# A minibinder against a Methanomicrobiales nitrogenase

The binder covers a surface of helices, loops and strands, where aliphatic and aromatic side chains lie among charged ones. This surface belongs to a nitrogenase from Methanomicrobiales, and the sequence shown may be a single domain of it.

Target: MISQIAVMHTYDGITTTLTDPGVITIYSKESSYWIPVRVMPFYLDQNKGMIQIREEARRLVSFLGDCKIFVAKAIKGIVFYELEKAHFDVWEISGRPHEFLDQVLDEEEKDILQQSKKTDIPSPVEISPGQYYLSLIEMHTIRPDVSSKQILLKFIQTGAYQKLEVVCSHVPPWITHELKSGCFSMQAENFGPEEVRLVLTKDM

The binder has 77 residues, arranged as a short strand and three helices.

Starting design: SRVRPSVMSQLKSPALRAQYRRIMRYLDEILEIYERKGVPLEEFDRLVDRTFALVRQGTREGANEAESIARAVLAAQ

Every structure and every effect on binding described here is computed rather than measured. Each variant is compared with its parent, the best design up to that point.

## The patch around target Tyr81

If the starting design receives p.Arg21Asn/p.Phe52Tyr, does binding go down?

Result: No, it is predicted to hold steady, and the parent stays. Binder position 21 gives up its salt bridge to target Glu138. Binder Tyr52 still rests on target Phe80 but loses Tyr81, while binder Val3 gains a backbone hydrogen bond to target Glu92. The lost contacts seem either dispensable or offset by that gain.

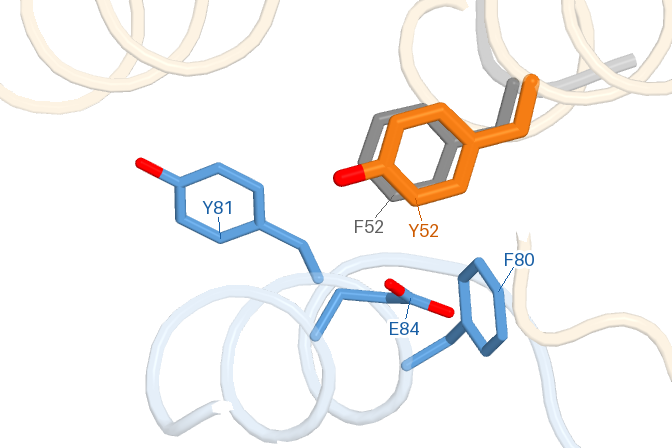
The p.Phe52Tyr replacement, with the old side chain in gray, the new one in orange, and target Phe80, Tyr81 and Glu84 in blue. The close-ups each come from a single predicted structure, whose polar contacts are dashed; only those that persist from model to model count as bonds in the text.

If the parent acquires p.Ala15Leu/p.Leu31Tyr/p.Val48Tyr, which way does binding move?

Result: Sharply downward, by prediction. Binder Leu31 nestles among target Met50, Arg54, Ile78 and Tyr81. Tyrosine there hydrogen-bonds to the Met50 backbone but loses Tyr81, and binder Tyr48 likewise trades target Tyr81 for Phe80. Binder position 15 stays against target Tyr133. The larger rings may spoil the fit around Tyr81, though neither is tested alone.

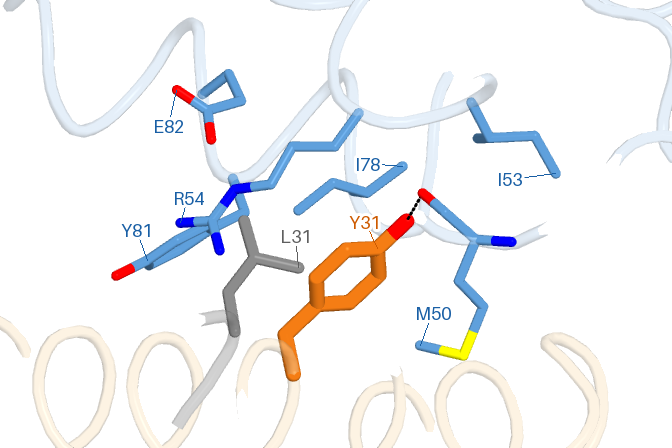
The p.Leu31Tyr replacement among target Met50, Arg54, Ile78 and Tyr81.

How does the p.Asp45Met/p.Phe52Met variant bind compared with the parent?

Result: It is predicted to bind more weakly. Binder Met45 touches target Gly77 and Ile78 but lacks aspartate's hydrogen bond to the Ile78 backbone. Binder Met52 finds no lasting partner where phenylalanine meets target Phe80 and Tyr81. Either loss could explain the decline.

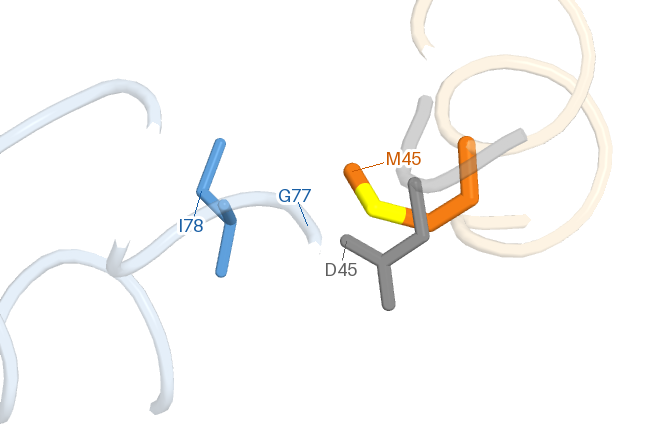
The p.Asp45Met replacement beside target Gly77 and Ile78.

How does binding shift if the binder takes on p.Asp28Phe/p.Leu31Trp?

Result: It is expected to weaken greatly. In the parent, binder Asp28 hydrogen-bonds to target Tyr81 and pairs with Lys85, a helical turn from binder Leu31. Bulky rings at both positions may crowd Tyr81, but the variant cannot be placed reliably, so its contacts are unknown.

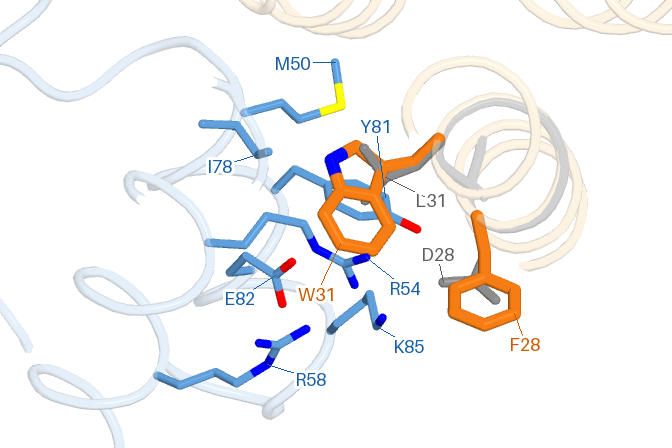
The p.Asp28Phe/p.Leu31Trp variant laid onto the parent's pose, near target Met50, Arg54, Tyr81 and Lys85.

## The strand edge and the neighboring helices

Does p.Arg4Asp/p.Asp45Pro/p.Arg71Lys hurt the binder's grip?

Result: Yes, predicted binding weakens. Binder Asp4 loses arginine's salt bridge to target Glu92, binder Pro45 cannot hydrogen-bond to the target Ile78 backbone as aspartate does, and binder position 71 leaves target Phe191. The whole binder also shifts, making the cause hard to assign.

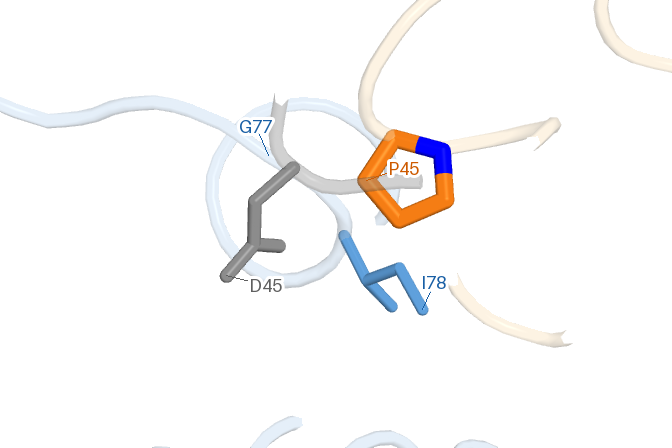
The p.Asp45Pro replacement next to target Gly77 and Ile78.

If p.Ser6Asp/p.Phe52Tyr is introduced, does binding go down?

Result: Yes, it is computed to drop. Binder Ser6 hydrogen-bonds to target Asp89, whereas aspartate puts a negative charge near target Asp89 and Glu84. Binder Tyr52 again keeps only target Phe80. Since that tyrosine is tolerated alongside p.Arg21Asn, charge repulsion is the likelier cause.

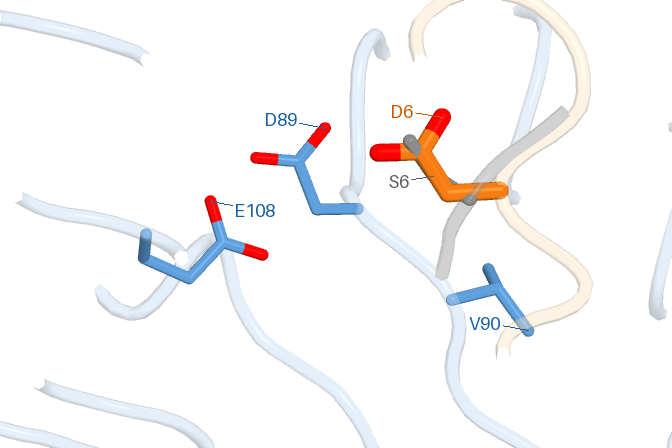
The p.Ser6Asp replacement near target Asp89, Val90 and Glu108.

Supposing the parent acquires p.Ser13Ala/p.Leu31Lys/p.Asp49Leu, in which direction does binding move?

Result: Steeply downward, by prediction. No dependable pose emerges, so only the parent offers clues. Binder Lys31 would bring charge into a largely nonpolar site beside target Arg54, and binder Leu49 could not keep aspartate's hydrogen bond to the target Gly77 backbone. Binder Ser13 only grazes target Ile127 and probably matters less.

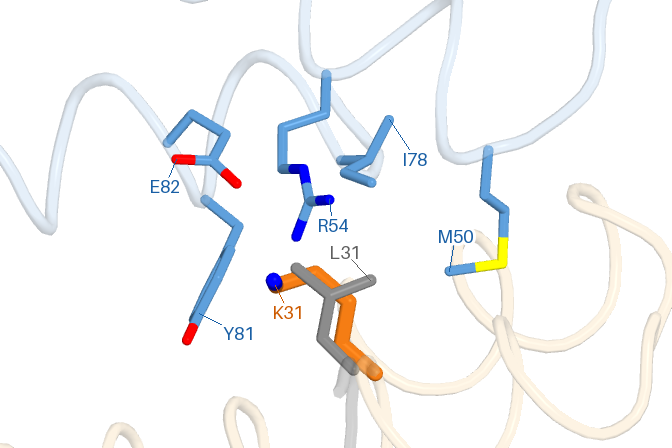
The p.Leu31Lys replacement with target Met50, Arg54, Ile78 and Tyr81.

How does the p.Met24Glu/p.Asp28Ile/p.Phe52Trp variant compare with the parent?

Result: It is predicted to bind far more weakly. Its placement is uncertain, but in the parent all three binder positions touch target Tyr81. Binder Met24 also lies against target Glu84 and Lys85, so glutamate there could lose nonpolar packing and be repelled by Glu84. The replacements cannot be judged separately.

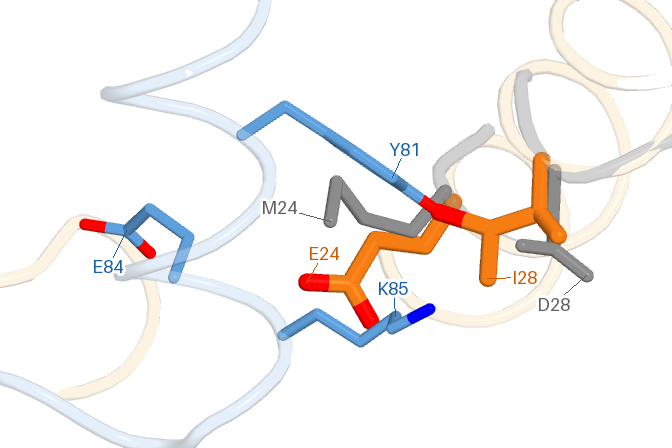
The p.Met24Glu/p.Asp28Ile replacements facing target Tyr81, Glu84 and Lys85.

How does binding shift with p.Arg4His/p.Val48Tyr?

Result: It is expected to weaken. Binder His4 still touches target Glu92 but forms no salt bridge. Binder Tyr48 keeps target Gly77 and Tyr81 and reaches Phe80, which binder Val7 no longer touches. The lost charge pair or the extra bulk could be responsible. The starting design remains the parent.

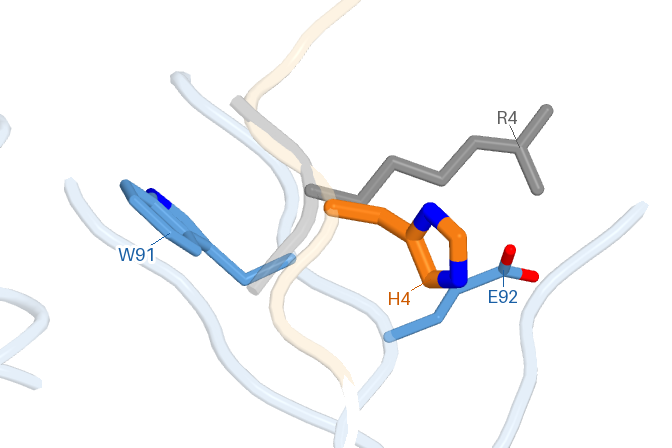
The p.Arg4His replacement beside target Trp91 and Glu92.

## Along the binder's first and second helices

Does p.Arg21Ala/p.Asp28Ser/p.Tyr34Asp hurt the binder's grip?

Result: No, predicted binding improves greatly, and this variant becomes the parent. All three new side chains merely brush the target. Gone are the salt bridges to target Glu138 and Lys85, the hydrogen bonding to Tyr81, and the tyrosine's packing against target Met50. Binder Ala18 now meets target Ile127, and binder Arg25 takes over from Arg22 against target Phe191. Smaller side chains may let the helix settle better, but the contacts do not really explain so large a gain.

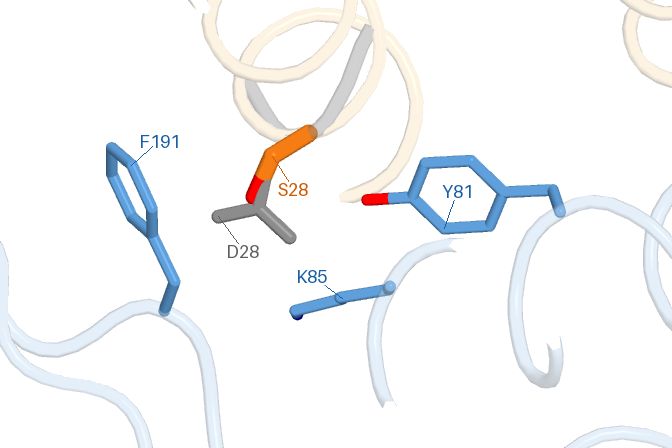
The p.Asp28Ser replacement near target Tyr81, Lys85 and Phe191, with the old binder laid onto the new pose.

If this parent receives p.Asp49Thr/p.Arg56Val, does binding go down?

Result: Yes, it is computed to fall sharply. Binder Thr49 loses the hydrogen bond to the target Gly77 backbone, and binder Phe52 slips off target Tyr81. Binder Val56 has no stable contact, but the arginine it replaces only skims target Phe80, so position 49 is the stronger suspect.

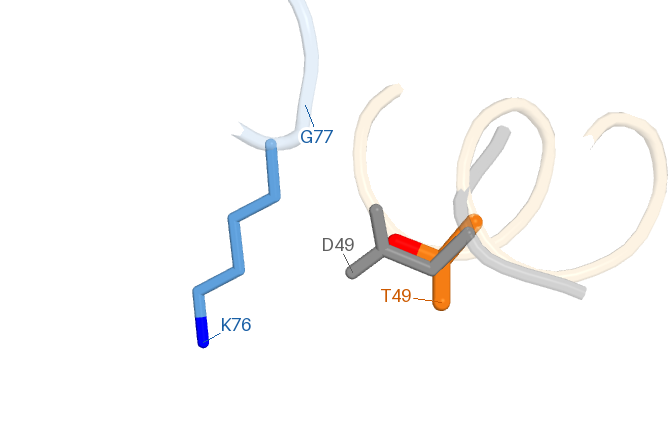
The p.Asp49Thr replacement beside target Lys76 and Gly77.

Should the parent acquire p.Leu41Met/p.Arg56Gln, which way does binding move?

Result: Downward, by prediction. Binder Met41 meets target Met50, Ile53 and Ile78, just as leucine does, and binder Gln56 loses only a glancing contact with target Phe80. The contacts offer little explanation. Both variants that replace binder Arg56 fare worse, so it may contribute more than it appears to.

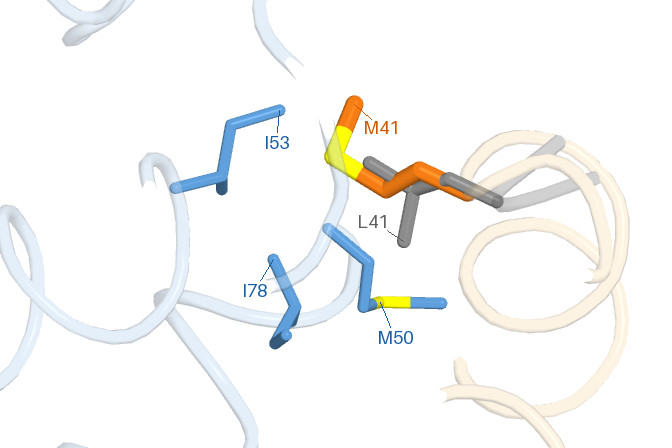
The p.Leu41Met replacement against target Met50, Ile53 and Ile78.

## The rim of the interface

How does the p.Pro5Val/p.Asp45Asn variant bind relative to the parent?

Result: It is predicted to bind more tightly, and it becomes the parent. Binder Pro5 hardly reaches target Val90, whereas valine makes a backbone-to-backbone hydrogen bond with it and lies against both Val90 and Glu92. Valine favors strands and has the backbone NH that proline lacks, which plausibly improves strand pairing. Binder Asn45 keeps the bond to the target Ile78 backbone, so that bond appears not to need a charge.

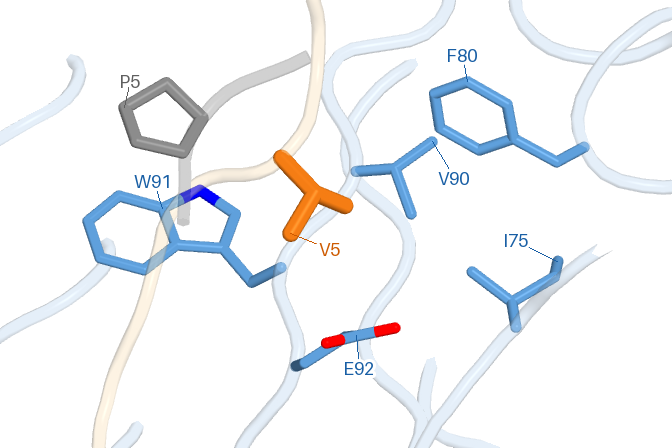
The p.Pro5Val replacement alongside target Phe80, Val90, Trp91 and Glu92.

How does binding shift if the binder takes on p.Tyr20Arg/p.Ala21Arg?

Result: It is expected to stay about level, and the parent is kept. Binder Arg20 forms a salt bridge with target Glu84, and binder Arg21 restores the one with target Glu138. Meanwhile, binder Val7 and Met8 lose Glu84, and binder Arg4 loses its pairing with target Asp89. Gains and losses may cancel, and exposed charge pairs often add little because water competes for them.

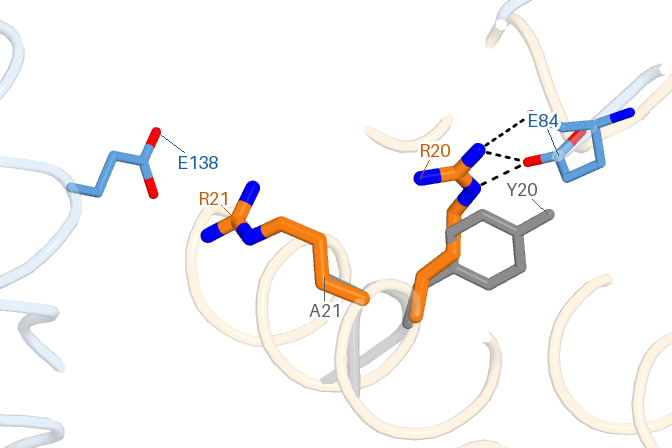
The p.Tyr20Arg/p.Ala21Arg replacements near target Glu84 and Glu138, with the old binder laid onto the new pose.

Does p.Tyr20Phe/p.Glu35Met hurt the binder's grip?

Result: No, predicted binding improves, and both replacements are kept. Binder Phe20 stays against target Glu84 without tyrosine's hydrogen bond. Binder Met35 keeps target Met50 and Ile51 and exchanges a salt bridge with Arg54 for packing against it. Nonpolar groups cost less to strip of water, which may help at either position.

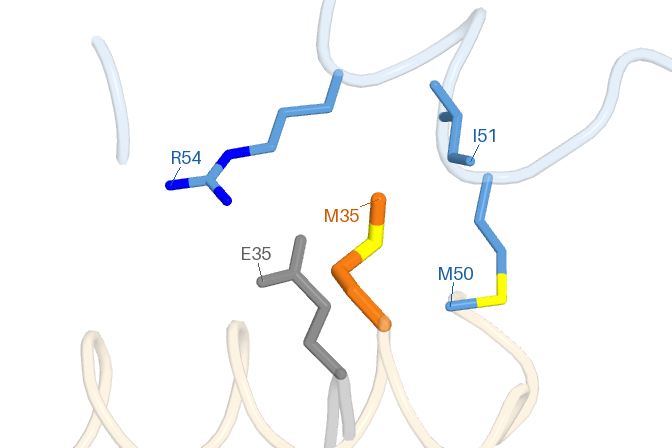
The p.Glu35Met replacement among target Met50, Ile51 and Arg54.

## The whole interface

That last variant is the best overall, with a confidently modelled interface and far better predicted binding than the start. It carries p.Pro5Val/p.Tyr20Phe/p.Arg21Ala/p.Asp28Ser/p.Tyr34Asp/p.Glu35Met/p.Asp45Asn.

Final design: SRVRVSVMSQLKSPALRAQFARIMRYLSEILEIDMRKGVPLEEFNRLVDRTFALVRQGTREGANEAESIARAVLAAQ

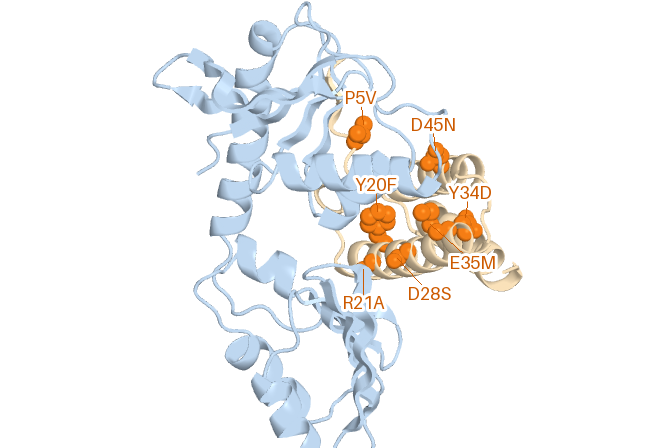
The final complex, with the target in pale blue, the binder in pale orange, and side chains that differ from the start as orange spheres.

Because every variant combines replacements, preferences at single positions remain inferences. The predictions favor a nonpolar core in which binder Met24, Leu27, Leu31, Leu41, Phe44, Val48 and Phe52 cover target Ile78, Phe80 and Tyr81. Variants with a ring or a charge at binder position 31, or tyrosine at 48, fare worse. Position 52 can tolerate tyrosine, while methionine and tryptophan appear only in poorer variants.

Beside this core, the predictions favor short hydrogen-bond acceptors facing the backbone of target Gly77 and Ile78: aspartate at binder position 49, and asparagine or aspartate at 45. Along the target strand from Asp89 to Glu92, they favor binder Arg4, Val5 and Ser6, and disfavor acidic side chains.

On the binder's first helix, they favor small residues at 21 and 28, accept aspartate at 34, and lean toward nonpolar residues at 20 and 35. Salt bridges along this helix seem optional, whereas added bulk around target Tyr81 appears best avoided.